Interviewer: What chemical problem does this site pose?

Designer: On this Frondihabitans polyketide cyclase/dehydrase/lipid transport protein, an antibody Fv faces strands mixing greasy and charged side chains, beside a positively charged helix. It must cover the greasy parts without stranding charges or backbone polar groups. All structures and binding changes here are computed, not measured.

Interviewer: The target sequence is MENDLMVSRSGARSSATFSIKTTRESLPALISEVIRTSRRFKLKAARADGATLTVGFTWRVWAGVIELSFAPVQGGWAEVEASWRPTVTTTVIDYGQGAKDLRRLYKELLAASER

The starting Fv is VH: EVQLVESGGGLVQPGGSLRLSCAASEFTISSYKMSWVRQAPGKGLEWVSVILSNGKTYYADSVKGRFTISRDSSKNTLYLQMNSLRAEDTAVYYCARINSFLSFGYWGQGTLVTVSS VL: DIQMTQPPSPLFASVGDRVTITCRASLSIDDDLAWYQQKPGKAPKLLIYKASTLQSGVPSRFSGSGSETEFTLTISSLQPDDFATYYCQQSFSSPLTFGQGTKVEIK

Structure prediction before any mutation:
Amino acid sequence: MENDLMVSRSGARSSATFSIKTTRESLPALISEVIRTSRRFKLKAARADGATLTVGFTWRVWAGVIELSFAPVQGGWAEVEASWRPTVTTTVIDYGQGAKDLRRLYKELLAASER
Amino acid sequence: EVQLVESGGGLVQPGGSLRLSCAASEFTISSYKMSWVRQAPGKGLEWVSVILSNGKTYYADSVKGRFTISRDSSKNTLYLQMNSLRAEDTAVYYCARINSFLSFGYWGQGTLVTVSS
Amino acid sequence: DIQMTQPPSPLFASVGDRVTITCRASLSIDDDLAWYQQKPGKAPKLLIYKASTLQSGVPSRFSGSGSETEFTLTISSLQPDDFATYYCQQSFSSPLTFGQGTKVEIK
Repeated sequence: MENDLMVSRSGARSSATFSIKTTRESLPALISEVIRTSRRFKLKAARADGATLTVGFTWRVWAGVIELSFAPVQGGWAEVEASWRPTVTTTVIDYGQGAKDLRRLYKELLAASER
Repeated sequence: EVQLVESGGGLVQPGGSLRLSCAASEFTISSYKMSWVRQAPGKGLEWVSVILSNGKTYYADSVKGRFTISRDSSKNTLYLQMNSLRAEDTAVYYCARINSFLSFGYWGQGTLVTVSS
Repeated sequence: DIQMTQPPSPLFASVGDRVTITCRASLSIDDDLAWYQQKPGKAPKLLIYKASTLQSGVPSRFSGSGSETEFTLTISSLQPDDFATYYCQQSFSSPLTFGQGTKVEIK
């Protein structure tokens, strides 16, 4: 298997599937490393099988919420389902911001998996 | 060297079914993202479907619900099951391996599917 | 869906010319853009991915540039082997989409 990313867009929402090879023991551990080093993503809530992240250091432009759903790391593979939505529910167009944020999260997770 | 060989194309009536095969060599098919891309005669390229290395599948809206991408690791072969075929499905169908940046790095020679009464 | 737009075909050129083919995306796709070459009766061949990264085995006269919504494929000195149709493709999000193609023909 190889690292996988697939992003889909629908209206002002985006979703993605991540598959990442990692030596870390768990998805929460991998996410913690991202949160520790990220300038973009903040942790709002964490669970054994998921997490809620926020984006929007530029609260004056676009603020968003990322919902992560995941299972225990198996065979060295982290499998994550992600969705991005704007914080303002009446947002109609996100100009691709959600997809950009999900792709950035994937890159930061990939970088964390290599450390 | 990586090789992809498609087969199973042919003439089929509207509403009919056809299964395309793509035999892969020099790599393990289940370790990579694999895709079908088609090209109608005299037209451009159209992405059809992808299967990720973890087995998850995606489809173009024009084929969703009618086409099914799958693979058989024991035969190192990718498949496209095409049901409820329409005239607009007439095209050369290419099997391709997608790189980690979702670009089509390796292509087969293509197999022609003609849907006509 | 992200629409990819290329200039109308054909583009006429002579051997030795510097050829520039453009591609526009309907929204920003960062640098998630690939270029393909296709000759009649043959499968497409990947030339460039990630807007500017040359695929292994592709001659250095091919180069790519651009980001966000505007992208360019450049052939620095057109060779006889380069008369073909060129497609751009976005790899930013599903569905993956191609431009309609730009055919480079002999002047």

How are residues labelled?

Designer: H: and L: mark the binder's heavy and light chains; target residues have no prefix. Numbering is sequential along each chain.

Interviewer: Does H:S53K/L:S94V damage binding relative to the start?

Designer: It doesn't; predicted binding improves, making this the current lead. In CDR-L3, L:Val94 keeps serine's backbone hydrogen bond to Val7, adds one to Arg9, and nestles against Met6 and Ser8. Valine suits this strand-like pairing. In CDR-H2, H:Lys53 rests against Asp4, giving up serine's hydrogen bond there and its Met1 contact. Either replacement could contribute.

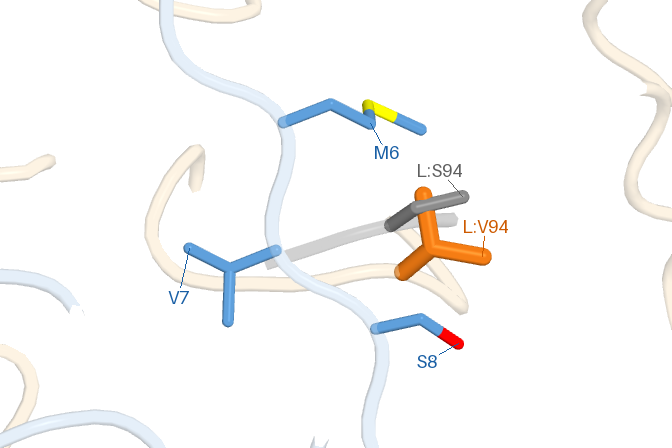
L:S94V beside Met6, Val7 and Ser8, with the old side chain gray, the new orange and target residues blue. The close-ups each come from a single predicted structure, whose polar contacts are dashed; the discussion ignores those that don't recur across predictions.

Interviewer: Does H:K53N/L:V94G gain or lose affinity against the current lead?

Designer: It loses much of its predicted affinity, and no reliable binding arrangement emerges. Glycine removes the side chain covering Met6 and Ser8 and may loosen the paired backbone. Asparagine also shortens the residue beside Asp4.

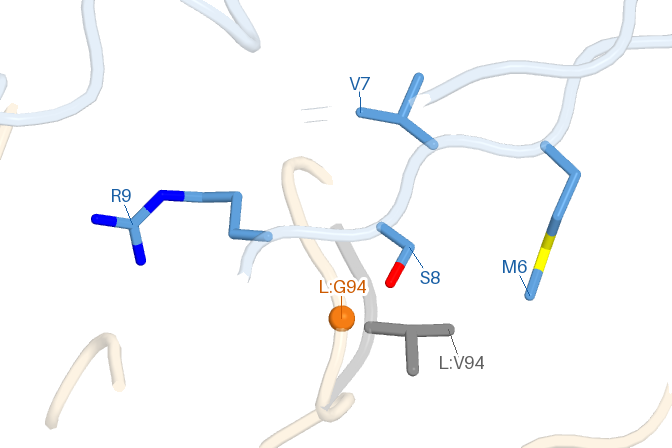
L:V94G laid onto the lead's pose, near Met6, Val7, Ser8 and Arg9.

Interviewer: True or false: H:K33R/L:P95N would favor binding.

Designer: False; it is predicted to disfavor binding strongly, leaving the placement uncertain. H:Lys33, in CDR-H1, forms a salt bridge with Asp4 and hydrogen-bonds to Leu5's backbone. Arginine keeps the charge but may fit poorly. L:Pro95 only grazes Arg9, though it may brace its loop.

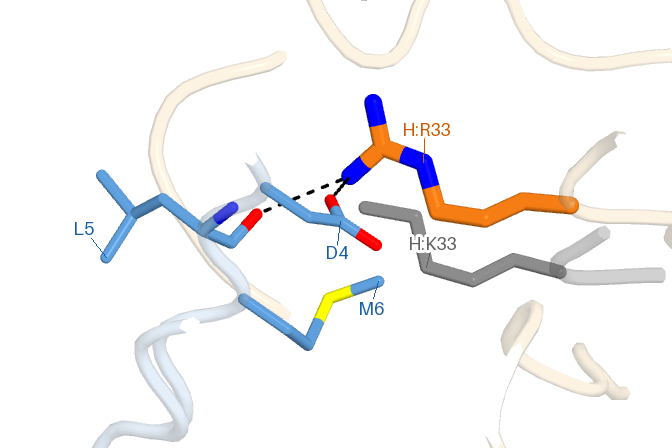
H:K33R beside Asp4, Leu5 and Met6.

Interviewer: Would L:S91N/L:V94Y be worth keeping?

Designer: No, predicted binding declines sharply, with no dependable pose. In the lead, L:Ser91's backbone hydrogen-bonds to Arg103, and L:Val94 lies against the strand. Larger side chains might crowd either spot.

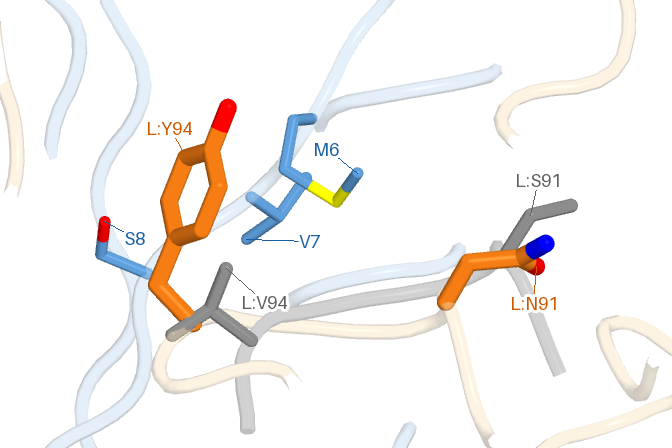
L:V94Y and L:S91N, with Met6, Val7 and Ser8.

Interviewer: Does H:Y58L/L:F92M damage binding?

Designer: It does; predicted binding suffers badly. H:Leu58 keeps tyrosine's Met6 contact but loses Ser8. L:Phe92 lay across Ala99, Lys100 and Arg103, whereas methionine retains only Arg103, without the backbone hydrogen bond. Framework L:Glu68 also loses its Lys100 salt bridge. Broad rings seem to cover these surfaces better.

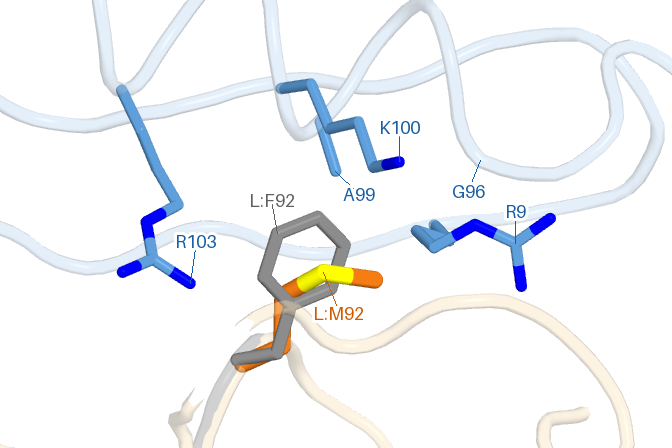
L:F92M near Ala99, Lys100 and Arg103.

Interviewer: Does L:S28Y/L:D32S gain or lose affinity?

Designer: It loses predicted affinity. In CDR-L1, tyrosine leans on Lys100 where serine made a hydrogen bond, and L:Ser32 cannot replace aspartate's salt bridge with Arg103. L:Asp30 switches from Lys100 to Lys107, and L:Glu68 releases Lys100. Poorer charge pairing along the helix is a likely cause.

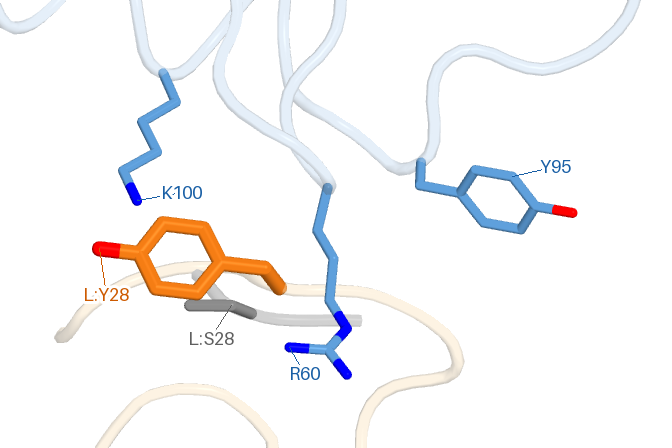
L:S28Y near Arg60, Tyr95 and Lys100.

Interviewer: True or false: L:S28G/L:S93N would favor binding.

Designer: False; it is expected to weaken binding. Glycine gives up the hydrogen bond to Lys100, while L:Asn93 meets Val7 and Arg9 just as serine did. The missing bond is the visible difference, although asparagine may carry its own cost.

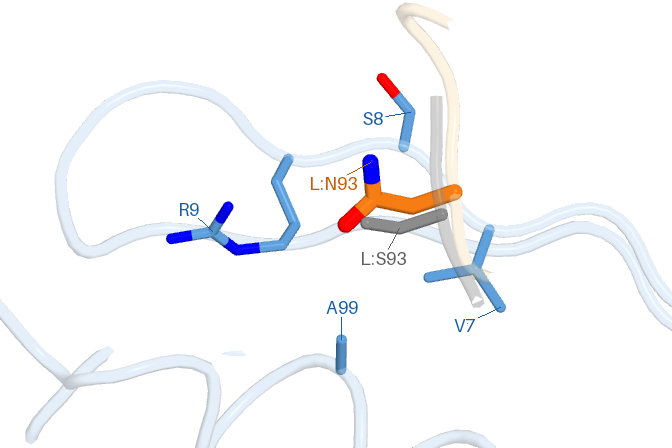
L:S93N beside Val7, Ser8, Arg9 and Ala99.

Interviewer: Would H:K33I/L:V94S be worth adopting?

Designer: No, computed binding falls steeply and the arrangement becomes uncertain. Isoleucine cannot supply lysine's bonds to Asp4 and Leu5. Serine at L:94 was workable in the starting design, so I suspect the lost lysine more, without being able to separate them.

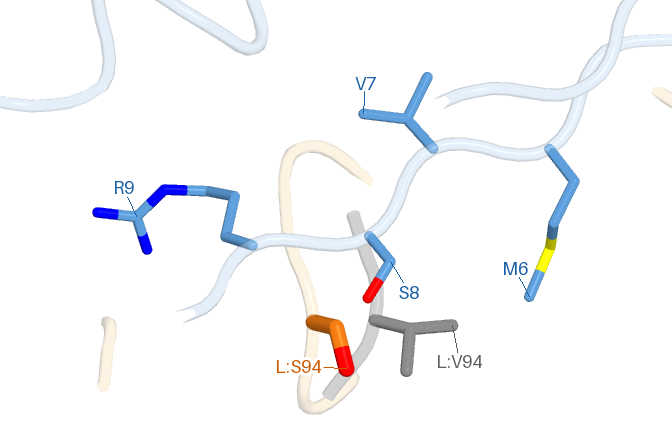
L:V94S laid onto the lead's pose, near Met6, Val7, Ser8 and Arg9.

Interviewer: Does L:L27Q/L:S93N hurt binding?

Designer: It does, severely in the prediction, and no trustworthy pose remains. L:Leu27 sat against Gly96 in a target loop, and L:Ser93 against Val7 and Arg9. The same asparagine cost less alongside L:S28G, suggesting that polar glutamine is a poor substitute for leucine here.

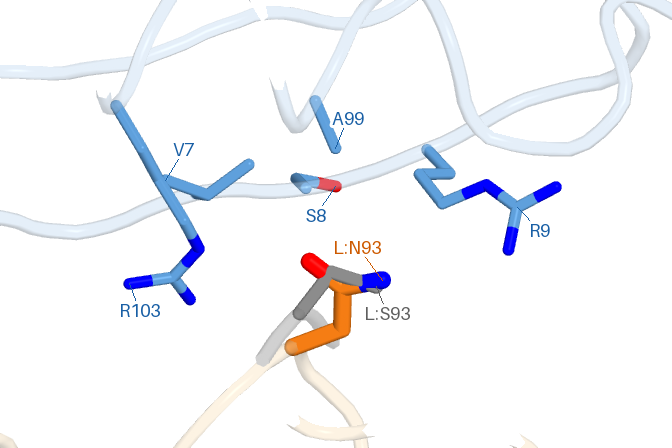
L:S93N with Val7, Arg9, Ala99 and Arg103.

Interviewer: Does H:Y58E/L:P95V gain or lose affinity?

Designer: It is predicted to lose heavily, with no settled placement. Glutamate puts a charge where H:Tyr58's ring covered Met6 and Ser8. Valine removes the proline's backbone constraint beside the strand-pairing residue. Either could be disruptive.

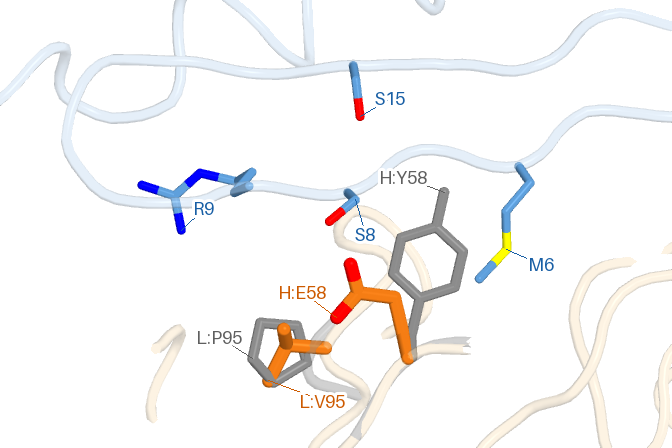
H:Y58E and L:P95V laid onto the lead's pose, near Met6, Ser8 and Arg9.

Interviewer: True or false: H:K53N/L:V94A would favor binding.

Designer: False; predicted binding is about unchanged, and the lead stays. H:Asn53 only brushes Asp4. L:Ala94 loses Met6 but retains Ser8 and the backbone bonds to Val7 and Arg9. This candidate differs from H:K53N/L:V94G by just a methyl group, which pins that loss on glycine. Backbone pairing apparently matters more here than covering Met6.

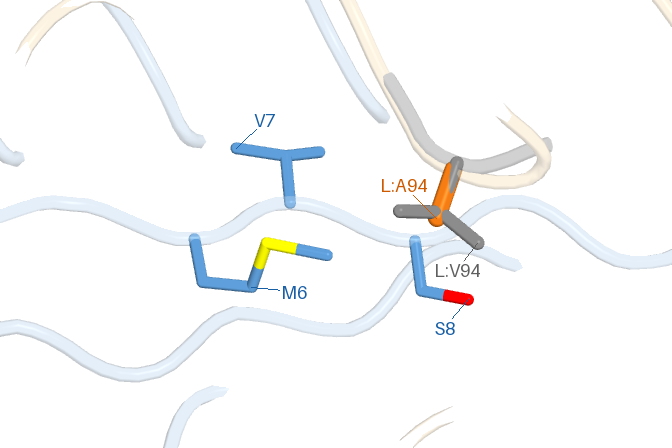
L:V94A beside Met6, Val7 and Ser8.

Interviewer: Would H:Y58F/L:V94W be worth keeping?

Designer: No, modelled binding drops greatly, without a credible pose. Phenylalanine preserves the ring that meets Met6 and Ser8, dropping only a hydroxyl. Tryptophan is far bulkier than valine, so crowding against the strand seems likelier, as it may with tyrosine at L:94.

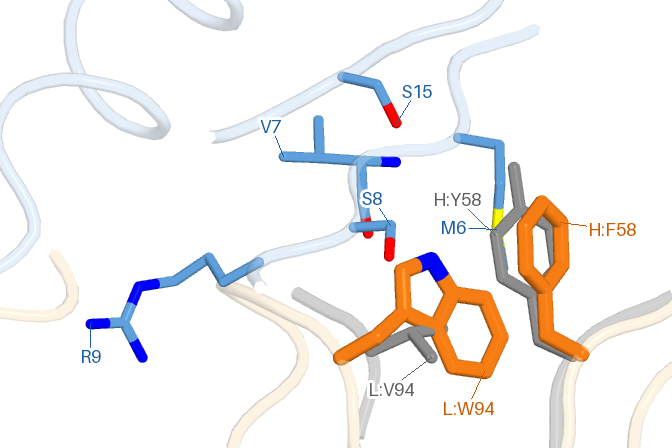
L:V94W and H:Y58F laid onto the lead's pose, near Met6, Ser8 and Arg9.

Interviewer: Does L:L27V/L:F92L damage binding?

Designer: It does; predicted binding suffers greatly, and the placement is unresolved. Both replacements stay hydrophobic but shrink. Valine may fall short of Gly96, and leucine lacks the flat face spanning Ala99, Lys100 and Arg103. Greasiness alone appears insufficient.

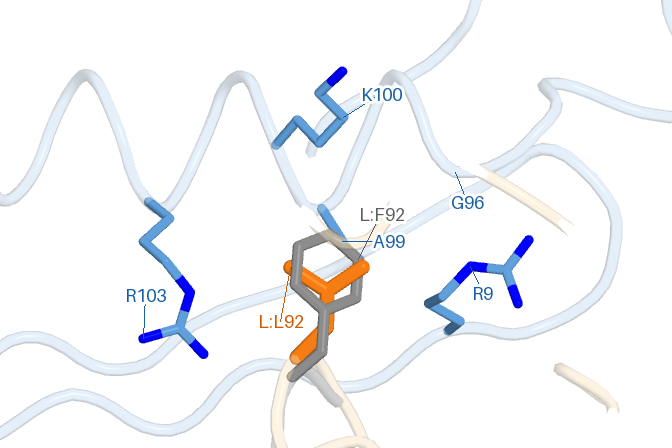
L:F92L near Gly96, Ala99, Lys100 and Arg103.

Interviewer: Does L:S91D/L:F92R gain or lose affinity?

Designer: It loses a great deal of predicted affinity. L:Asp91 makes no lasting contact. L:Arg92 keeps the backbone bond to Arg103 but brings like charges together and abandons Ala99 and Lys100. L:Ser28 and L:Asp30 lose their bonds to Lys100, and L:Asp32 its bridge to Arg103. New heavy-chain contacts with Thr17 and Glu81 don't compensate.

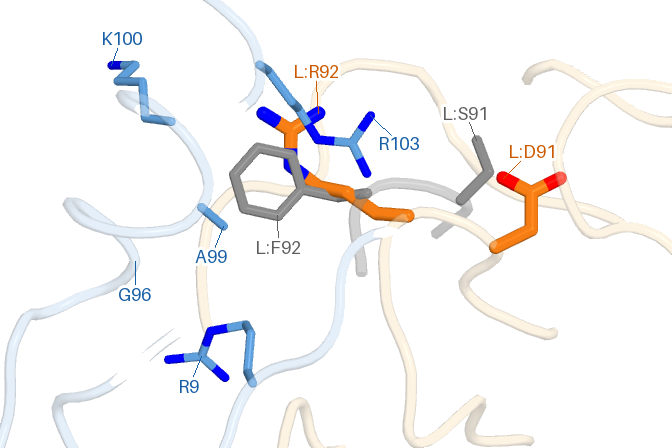
L:F92R and L:S91D near Ala99, Lys100 and Arg103.

Interviewer: True or false: H:L102F/L:L27I would favor binding.

Designer: False; predicted binding weakens. In CDR-H3, phenylalanine touches Met6 as leucine did, while the L:27 contact moves from Gly96 to Tyr95. H:Lys33 loses its bond to Leu5's backbone, perhaps because the larger ring disturbs the fit nearby.

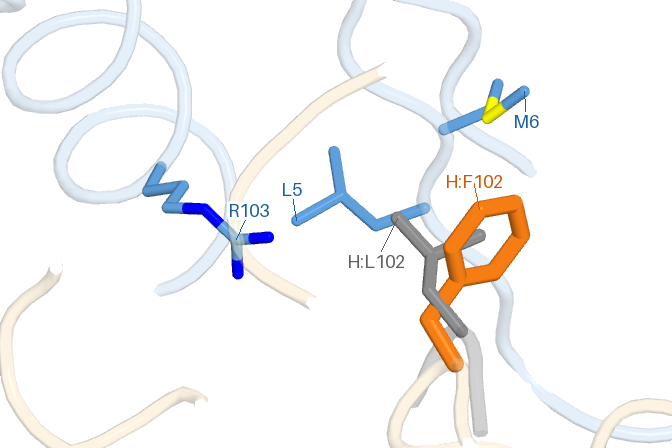
H:L102F with Leu5, Met6 and Arg103.

Interviewer: Would H:L52I/L:S93P be worth adopting?

Designer: Yes, predicted binding improves greatly, and it becomes the current lead. H:Ile52 keeps leucine's Met6 contact. L:Pro93 keeps serine's Val7 and Arg9 contacts and adds Ala99, linking strand and helix; its ring may also stiffen the loop. H:Lys33 now touches Met6, L:Leu27 meets Tyr95, and L:Ser28 adds a backbone bond to Lys100. The gain comes despite L:Glu68 and L:Phe92 releasing Lys100 and L:Ser91 losing its Arg103 bond. Neither replacement can take sole credit.

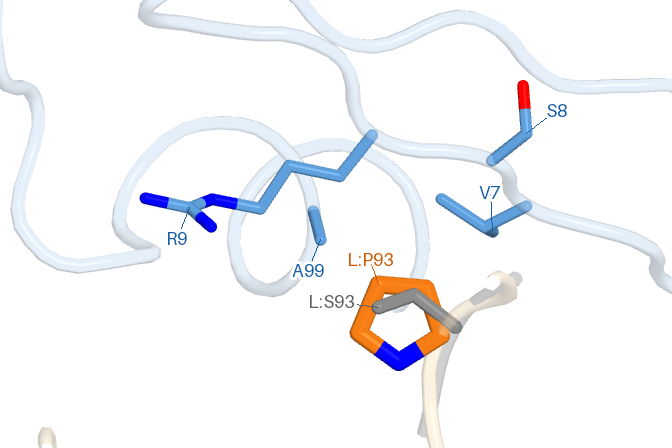
L:S93P beside Val7, Ser8, Arg9 and Ala99.

Interviewer: Does H:K33V/L:L27Q damage binding relative to this lead?

Designer: It does; the predicted loss is large and the pose unreliable. Valine cannot reproduce lysine's bonds to Asp4 and Leu5, and glutamine puts a polar group where leucine met Tyr95. Both echo earlier losses, also from paired replacements.

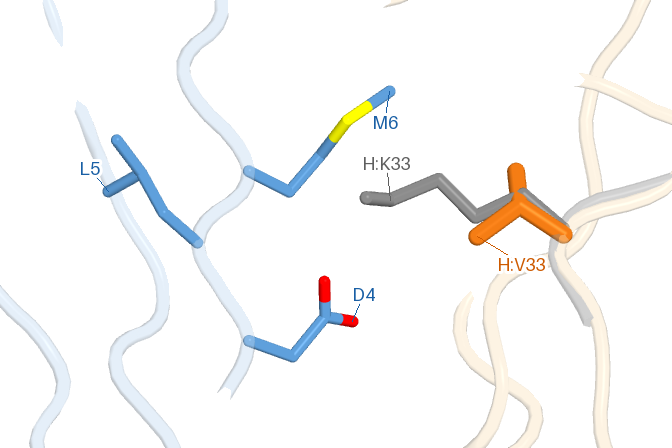
H:K33V laid onto the lead's pose, near Asp4, Leu5 and Met6.

Interviewer: Does H:I52R/L:F92R gain or lose affinity?

Designer: It loses predicted affinity by a wide margin, with no convincing arrangement. One arginine replaces the hydrophobic contact with Met6. The other displaces the ring lying against Val7, Ala99 and Arg103, probably reviving the repulsion from Arg103.

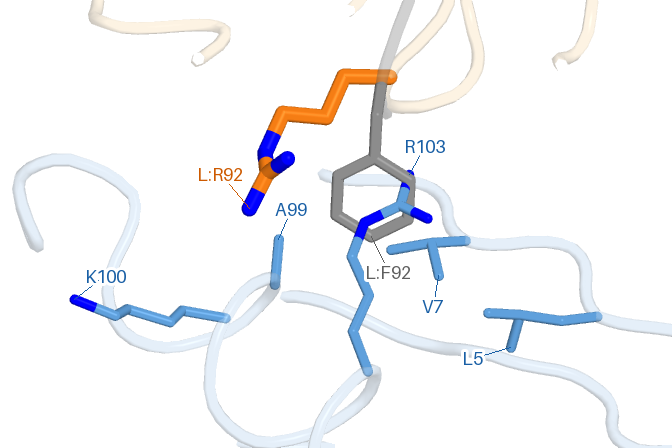
L:F92R near Val7, Ala99, Lys100 and Arg103.

Interviewer: Which design comes out best overall?

Designer: The one carrying H:L52I/H:S53K/L:S93P/L:S94V. It is predicted to bind far better than the start, with a confidently modelled interface.

Its sequence is VH: EVQLVESGGGLVQPGGSLRLSCAASEFTISSYKMSWVRQAPGKGLEWVSVIIKNGKTYYADSVKGRFTISRDSSKNTLYLQMNSLRAEDTAVYYCARINSFLSFGYWGQGTLVTVSS VL: DIQMTQPPSPLFASVGDRVTITCRASLSIDDDLAWYQQKPGKAPKLLIYKASTLQSGVPSRFSGSGSETEFTLTISSLQPDDFATYYCQQSFPVPLTFGQGTKVEIK

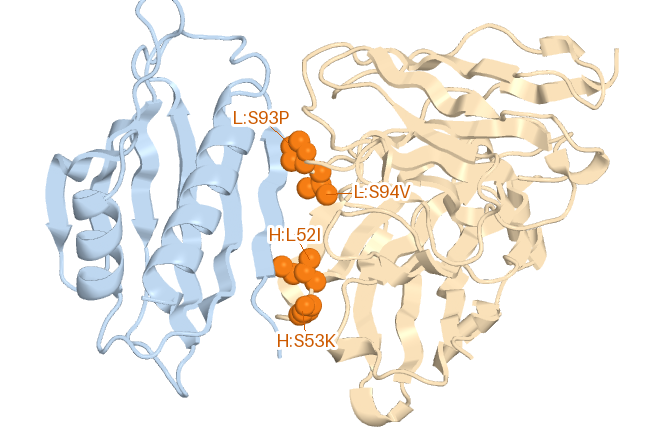
The whole final complex, with the target pale blue, the binder pale orange and side chains differing from the start as orange spheres.

Interviewer: What does this target want from a binder?

Designer: Along the strand, the predictions favor backbone pairing with Val7 and Arg9, using valine or alanine at L:94 beside proline at L:93. They favor nonpolar cover for Met6 from H:Ile52, H:Tyr58 and H:Leu102, with H:Lys33 meeting Asp4 and H:Lys56 meeting Glu81. H:53 seems more forgiving.

At the helix, they favor a ring at L:92, and L:Ser28, L:Asp30 and L:Asp32 as partners for Lys100 and Arg103, with L:Leu27 against the adjoining loop.

They disfavor glycine or large aromatics at L:94, added positive charge near Arg103, and replacing H:Lys33, L:Leu27, H:Tyr58, L:Phe92 or L:Pro95. Because replacements came in pairs, most of these individual preferences remain inferences.